A nanobody against an ANTAR domain-containing protein, swap by swap

The target is an ANTAR domain-containing protein from Cellulomonas pakistanensis, and the binder is a nanobody; both are numbered sequentially along the chains shown.

Target sequence: MTTPGPGADDRGDDREMWVLLEAQMERHATVNQAIGCLMARRGCDVDDALLILVEHCLHRHITIHEAATQALAGTV

Starting nanobody, the first baseline: QVQLVESGGGLVQPRGSLRLSCAASGFTSSIILMSWYRQAPGKEREMVSTILTRGGATNYSDSVKGRFTISRDNAKNTVYLHMNSLKPEDTAVYYCNAFDGYDSPWGQGTQVTVSS

The predicted pose of the binder on its target:
């Protein structure tokens, strides 16, 4: 593939960055929802809820997004 | 990627103090939790202390509560372990760990030796 100019390369980089940013925002939304759910269910603050998720991740060897999904499903 | 470099280990007398440092570099803005672990010869690696990067909540193993303090310098992406009232049982290689939601890289460790 030829790079006809800086704009074309920059456009490619920009699109790839937008895809990564959008995916990151969606994962953050799920994690934030799980935090809110845990805060309500456990009667704890945001830091305690985040620690619950992270400890679950380390214990189960799963990602934070997977732990958040499990929390929303009621299994954490 | 996140890279971690521990420093500050050494030889210390019983009841002495040391401060360990763990400097993080790379994609440090994604780090959720930073931790200190230790491994003595012939033993499994065990958690010593953890700190959340958001809010700074800390946790400690029972064996170090009241003697060790974890702290974090956000501006330098550095975590410290302030070790007081050191005992020969604290002799170990101390490892820094960072969790970013996906991976948990380790540093290479720093040796702490408490003379008996």
């Amino acid at each position: 593939m030829t790079t006809p100019g800086p704009g074309a390369d920059d456009r490619g980089d920009d699109r790839e960055m937008w895809v990564l940013l959008e995916a990151q925002m969606e994962r953050h939304a799920t994690v934030n929802q799980a935090i809110g759910c845990l805060m309500a269910r456990r009667g704890c603050d945001v830091d305690d809820a985040l620690l619950i998720l992270v400890e679950h991740c380390l214990h189960r060897h799963i990602t934070i997004h997977e732990a958040a999904t499990q929390a929303l499903a009621g299994t954490v | 990627q996140v890279q971690l470099v521990e420093s500050g280990g050494g030889l210390v007398q019983p009841r002495g103090s040391l401060r360990l440092s763990c400097a993080a570099s790379g994609f440090t803005s994604s780090i959720i939790l930073m931790s200190w672990y230790r491994q003595a010869p012939g033993k499994e690696r065990e958690m010593v202390s953890t700190i959340l990067t958001r809010g700074g909540a800390t946790n400690y193993s029972d064996s170090v509560k009241g003697r060790f303090t974890i702290s974090r310098d956000n501006a330098k992406n550095t975590v410290y372990l302030h070790m007081n009232s050191l005992k020969p049982e604290d002799t170990a290689v101390y490892y820094c760990n960072a969790f970013d939601g996906y991976d948990s890289p380790w540093g290479q460790g720093t040796q702490v030796t408490v003379s008996s």

Structures and outcomes alike are computed here: a model's prediction, not a laboratory measurement, decides whether each design counts as better or worse.

1. Start in CDR1 of the binder, where S30 becomes D. Is S30D favourable or unfavourable for binding? Favourable, by prediction: the design is plainly better than the starting nanobody and becomes the new baseline. Yet neither S30 nor D30 has a steady contact with the target. The swap adds a negative charge, but the contacts don't explain why that should help.

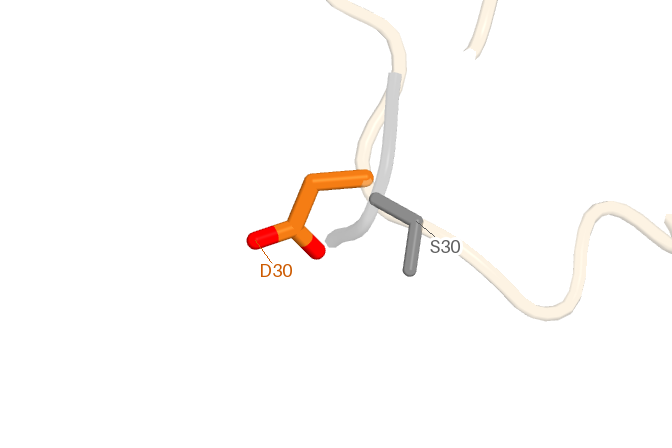
Close-up of S30D, with the old side chain in gray and the new one in orange; no target residue (blue) is close enough to be drawn. The close-ups each come from a single predicted structure, whose polar contacts are dashed; the text counts only contacts that most of the models share.

2. Move to CDR2, and put an aromatic ring in place of a positive charge. Could R54Y cost the binder some of its grip on the target? Yes, the predicted grip loosens, and the baseline stays as it was. In that baseline, R54 lies against the target's V46 and L50; in the starting design it also forms a salt bridge with the target's D47. The model offers no reliable placement for Y54. Perhaps the loss of a positive charge near acidic D47 matters.

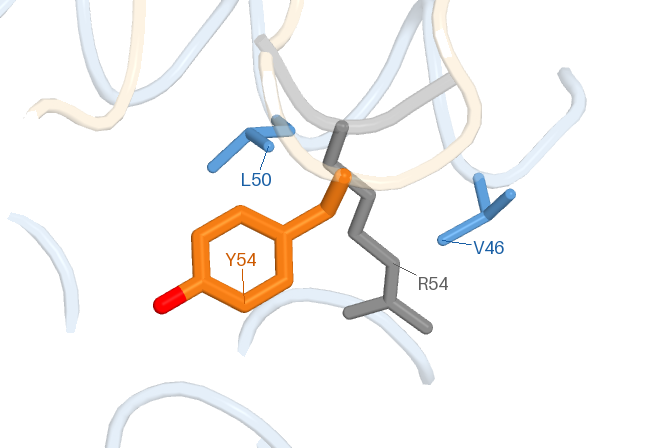
Close-up of R54Y, with the target's V46 and L50.

3. In CDR3, Y102 hydrogen-bonds to the target's R27 and rests against its T63. Would you expect Y102R to loosen this binder's hold on the target? No, the predicted hold is about the same, so the baseline is kept. R102 still rests against T63, but the hydrogen bond to R27 is gone. Elsewhere, the binder's A57 gains a contact with the target's D47. That gain and the surviving T63 contact may offset the loss.

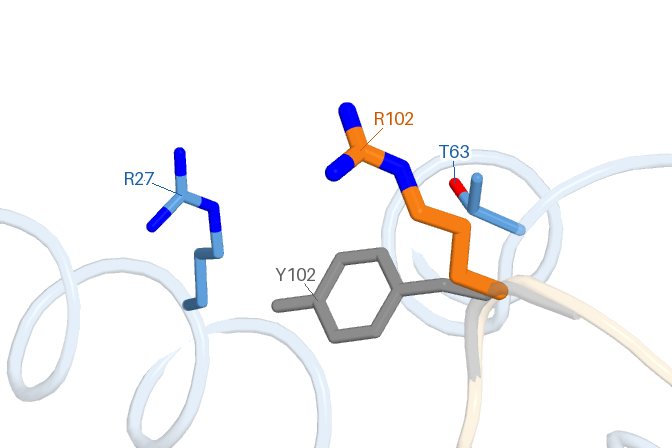
Close-up of Y102R, with the target's R27 and T63.

4. Now two swaps together, one in CDR2 and one in CDR3. Would N59F/G101A help or hurt the interaction with the target? Hurt, according to the prediction, and the baseline stands. N59 had only grazed the target's L51, while F59 lies against L51 and V54. G101 had shared a backbone-to-backbone hydrogen bond with I64; A101 instead uses its backbone to bond with H28, which it also touches. The whole binder is posed differently, so more contact at position 59 doesn't guarantee a better design. The two swaps can't be judged separately here.

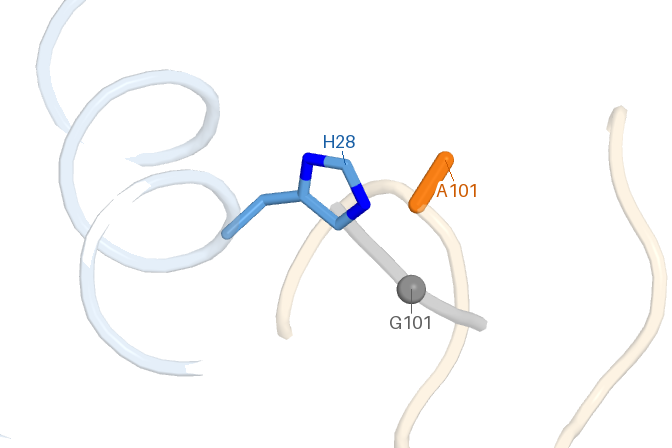
Close-up of G101A, with the old binder laid onto the new pose and the target's H28 drawn.

5. Consider L52 in CDR2, exchanged for a larger, partly polar residue. Is L52Y favourable or unfavourable for binding? Unfavourable, and by a wide predicted margin; the baseline is unchanged. L52 nestles against the target's D47, L50 and L51, whereas the position of Y52 can't be modelled with confidence. A likely reason is that the bulkier tyrosine fits poorly where leucine sits well.

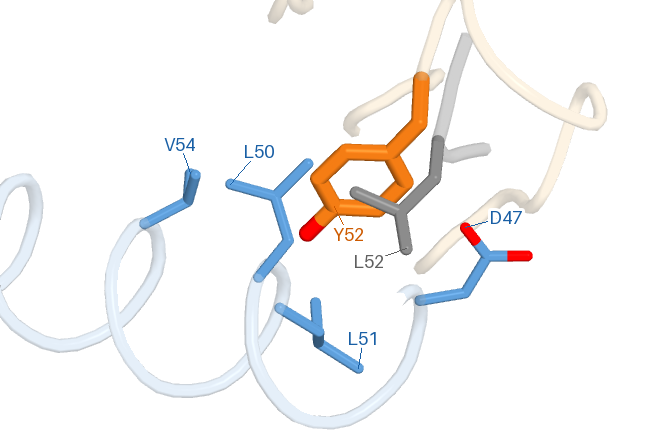
Close-up of L52Y, with the target's D47, L50, L51 and V54.

6. Back in CDR1, L33 touches the target's V54. Could L33F cost the binder some of its grip on the target? Yes, the predicted grip loosens greatly, and the baseline remains. Phenylalanine is just as greasy as leucine, so lost hydrophobicity is an unlikely culprit. Its extra size may be the problem, though the model gives no dependable view of F33 to confirm it.

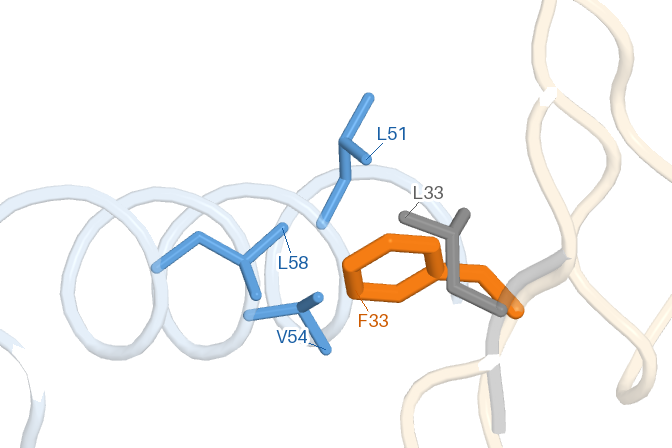
Close-up of L33F, with the variant laid onto the earlier design's pose and the target's L51, V54 and L58 drawn.

7. In CDR3, F99 sits against the target's V54, C57 and L58. Would you expect F99R to loosen this binder's hold on the target? Yes, it loosens the predicted hold severely, and the baseline carries on. The swap brings a positive charge to a mostly greasy patch, which probably suits it badly. No trustworthy arrangement emerges for R99.

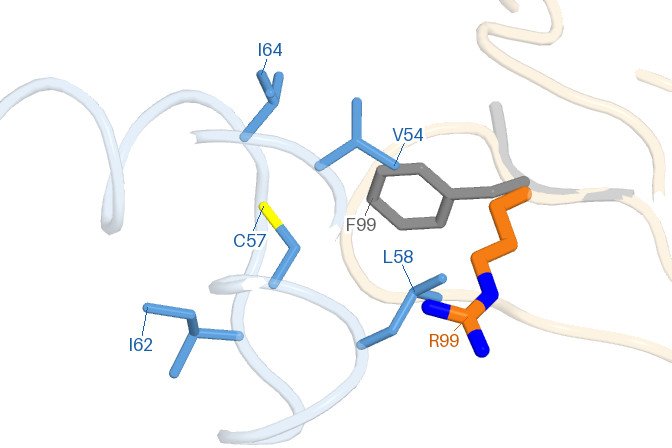
Close-up of F99R, with the variant laid onto the earlier design's pose and the target's V54, C57, L58, I62 and I64 drawn.

8. Two familiar positions now change at once, in CDR2 and CDR3. Would R54G/Y102M help or hurt the interaction with the target? Hurt, and the predicted drop is large; the baseline holds. R54 had rested against V46 and L50, and Y102 had touched T63 and hydrogen-bonded to R27. Glycine removes a long charged side chain and methionine removes an aromatic ring with its hydroxyl. The binding pose is left uncertain, and the pair doesn't reveal which loss counts for more.

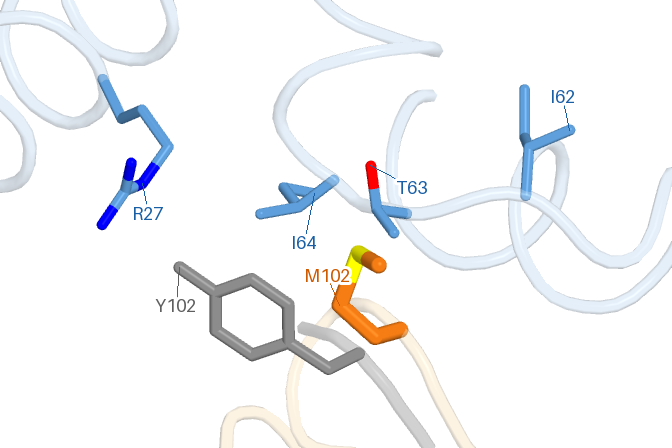
Close-up of Y102M, with the variant laid onto the earlier design's pose and the target's R27, I62, T63 and I64 drawn.

9. G101 has no side chain, and its backbone shares a hydrogen bond with the backbone of the target's I64. Is G101S favourable or unfavourable for binding? Unfavourable, the prediction says, and the baseline stays. Serine is small, but even a small side chain may be unwelcome at this spot. The model can't settle on where S101 goes.

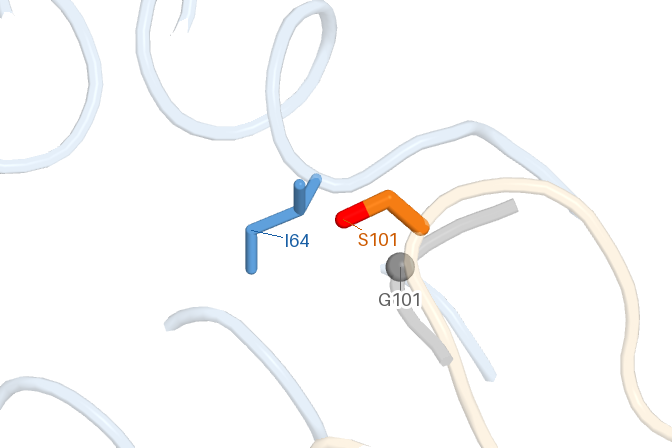
Close-up of G101S, with the variant laid onto the earlier design's pose and the target's I64 drawn.

10. What if F99 stays aromatic but grows? Could F99W cost the binder some of its grip on the target? Yes, the predicted grip loosens greatly, leaving the baseline in place. F99 touches V54, C57 and L58, and tryptophan is also aromatic and largely greasy. Its larger size may be too much here, although W99 has no clear modelled position.

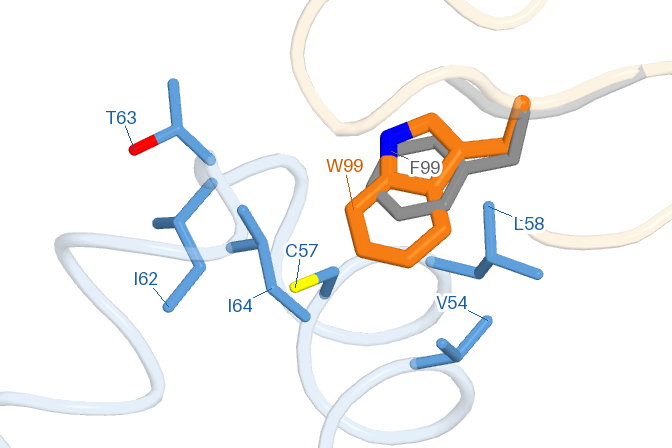
Close-up of F99W, with the variant laid onto the earlier design's pose and the target's V54, C57, L58, I62, T63 and I64 drawn.

11. Return to L33, this time with a small polar residue. Would you expect L33S to loosen this binder's hold on the target? No, the hold is predicted to tighten, and this design becomes the baseline, with S30D still aboard. S33 scarcely reaches V54, so the direct contact shrinks. But the binder shifts, and N59 gains a hydrogen bond to the target's E55, while Y102 loses its contact with T63. A smaller side chain may let the binder settle into this arrangement.

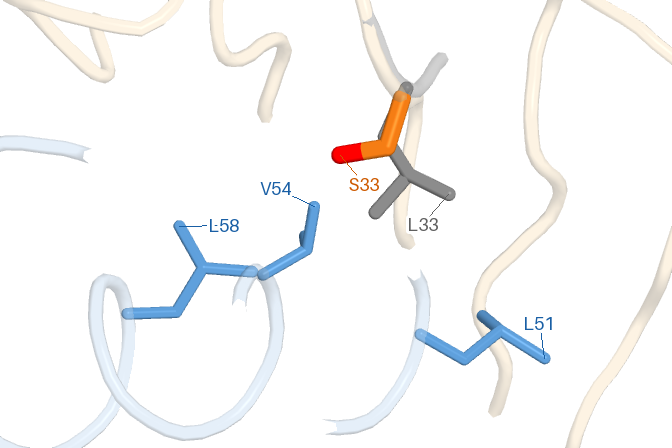
Close-up of L33S, with the target's L51, V54 and L58.

12. In CDR3, S104 only grazes the target's L58. Would S104R help or hurt the interaction with the target? Neither, really: the design is predicted to be about level, and the baseline stays. The side chain of R104 hydrogen-bonds to the backbone of C57 and lies against H61, and Y102 touches T63 again. Meanwhile F99 gives up its contacts with V54 and I64. The gains and losses may roughly cancel.

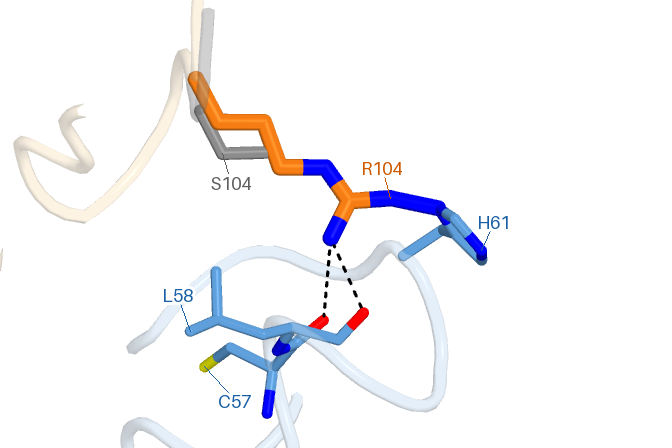
Close-up of S104R, with the target's C57, L58 and H61.

13. The baseline has changed since L52 was last tested, so the same swap is worth asking about again. Is L52Y favourable or unfavourable for binding? Still unfavourable, again by a large predicted margin, and the baseline is kept. L52 continues to touch D47, L50 and L51, and Y52 again lacks a dependable placement. The shift that came with S33 evidently doesn't make tyrosine welcome in the model; its bulk remains the likely reason.

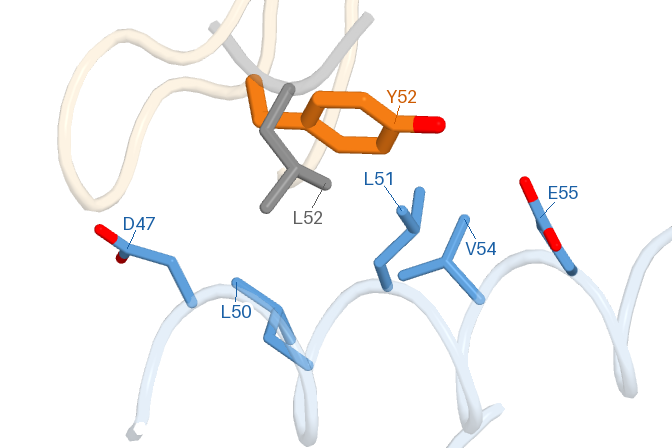
Close-up of L52Y, with the target's D47, L50, L51, V54 and E55.

14. Now give position 52 a shorter, acidic side chain. Could L52D cost the binder some of its grip on the target? Yes, the predicted loss is large, and the baseline stands. Aspartate would put a negative charge beside the target's own acidic D47 and its greasy L50 and L51, a poor chemical match that probably contributes. The model doesn't resolve how D52 would sit.

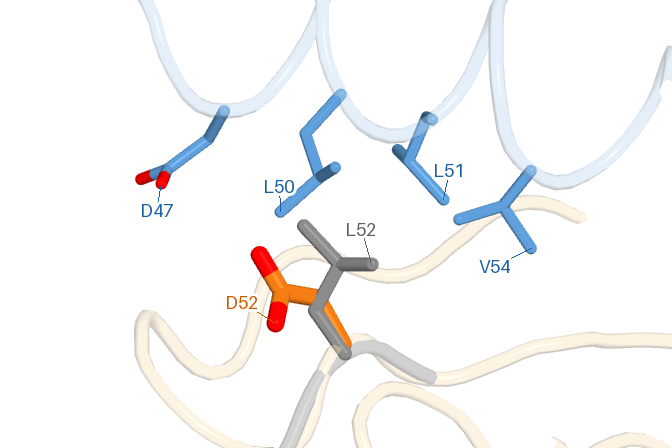
Close-up of L52D, with the variant laid onto the earlier design's pose and the target's D47, L50, L51 and V54 drawn.

15. Try a negative charge at position 104 too. Would you expect S104E to loosen this binder's hold on the target? Yes, the predicted hold loosens, and the baseline is retained. This happens even though E104 touches L58 and hydrogen-bonds to H61, L52 reaches V54, and Y102 regains T63. F99 loses V54, but it did so with R104 as well, and that design stayed level. The contacts alone don't explain the drop.

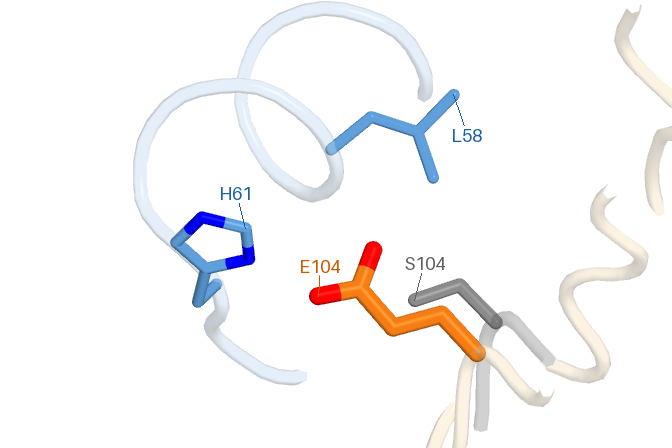
Close-up of S104E, with the target's L58 and H61.

16. Next, two greasy residues are each replaced by another greasy one. Would L52V/F99L help or hurt the interaction with the target? Hurt, with a large predicted drop, and the baseline goes on unchanged. L52 had met D47, L50 and L51; F99 had met V54, C57, L58 and I64. Valine is smaller than leucine, and leucine lacks phenylalanine's ring, so both changes alter the shape while staying greasy. With no clear pose to inspect, the blame can't be divided.

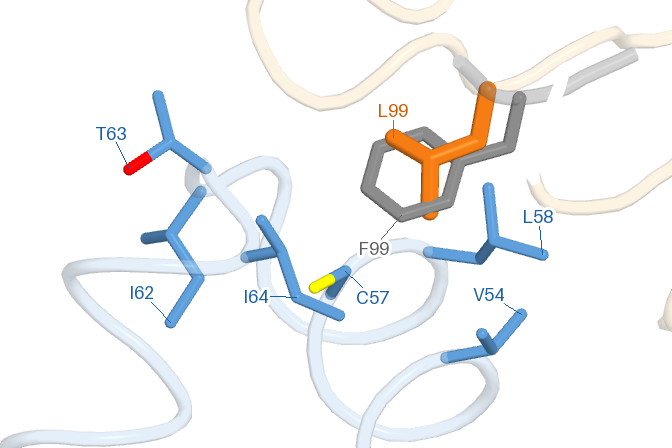
Close-up of F99L, with the target's V54, C57, L58, I62, T63 and I64.

17. G101 still shares its backbone hydrogen bond with I64. Is G101N favourable or unfavourable for binding? Unfavourable, by a wide predicted margin, so the baseline remains. Asparagine adds a larger polar side chain where glycine has none, and that added bulk may disturb the close approach. N101 itself can't be placed reliably.

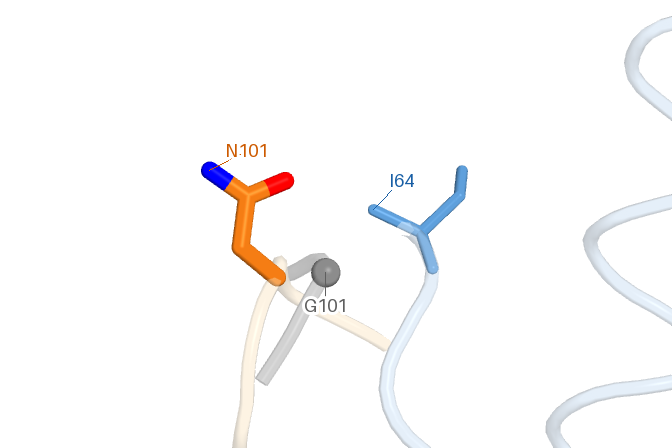
Close-up of G101N, with the target's I64.

18. In CDR2, T50 rests against the target's L51. Could T50I cost the binder some of its grip on the target? No, the predicted grip tightens, and the design becomes the baseline, joining S30D and L33S. I50 keeps the contact with L51, while L52 loses its contact with D47. Isoleucine is greasier than threonine, which may suit its leucine neighbour better.

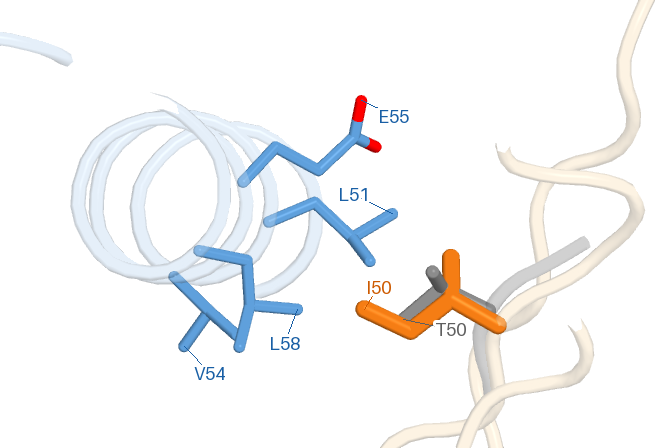
Close-up of T50I, with the target's L51, V54, E55 and L58.

19. Finally, two more CDR2 swaps arrive together. Would you expect T53V/G55S to loosen this binder's hold on the target? No, the prediction is that it tightens, and this design becomes the baseline. V53, like T53, has no steady target contact. S55 gains a hydrogen bond to D47, where G55 had no steady contact; I50 now touches E55, and L52 touches D47 again. The new polar contact may help, but the swaps were not tested apart.

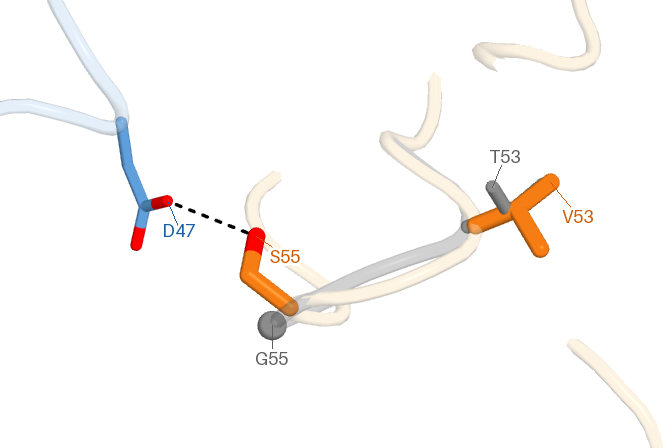
Close-up of T53V/G55S, with the target's D47.

The last baseline is the best design overall, predicted to be far better than the starting nanobody. It carries S30D/L33S/T50I/T53V/G55S.

Final nanobody: QVQLVESGGGLVQPRGSLRLSCAASGFTSDIISMSWYRQAPGKEREMVSIILVRSGATNYSDSVKGRFTISRDNAKNTVYLHMNSLKPEDTAVYYCNAFDGYDSPWGQGTQVTVSS

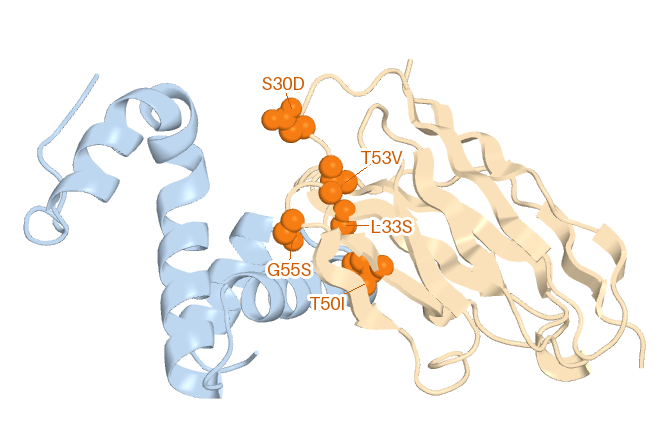
The whole final complex, with the target in pale blue, the binder in pale orange and the side chains that differ from the start as orange spheres.

What does this target want from a binder? The predictions favor a greasy core edged with a few polar contacts. At the core, F99 meets V54, C57, L58 and I64, while L52 meets D47, L50 and L51. Keep both. Arginine and tryptophan fare far worse at 99, as do tyrosine and aspartate at 52. Valine at 52 and leucine at 99 were tried only together, so that failure can't be assigned to either.

Keep glycine at 101, where the backbone bonds with I64. Serine and asparagine both do worse there, and alanine appeared only in a losing pair. At 33, the predictions favor small serine over leucine, and disfavor bulky phenylalanine. At 50, they favor greasy isoleucine beside L51.

Around that core, the target's acidic residues offer polar partners: in the final model, S55 hydrogen-bonds to D47 and N59 to E55. S55's own contribution remains unproven because it arrived with V53. R54Y also did worse, so arginine at 54 is the safer choice, though R54 has no listed contact in the final model.

The edge is harder to read. Position 104 tolerates arginine but not glutamate, position 102 tolerated arginine in an early baseline, and D30 helps without a visible contact. Above all, avoid judging a swap by added contacts alone: E104 gained several and was still predicted to be worse.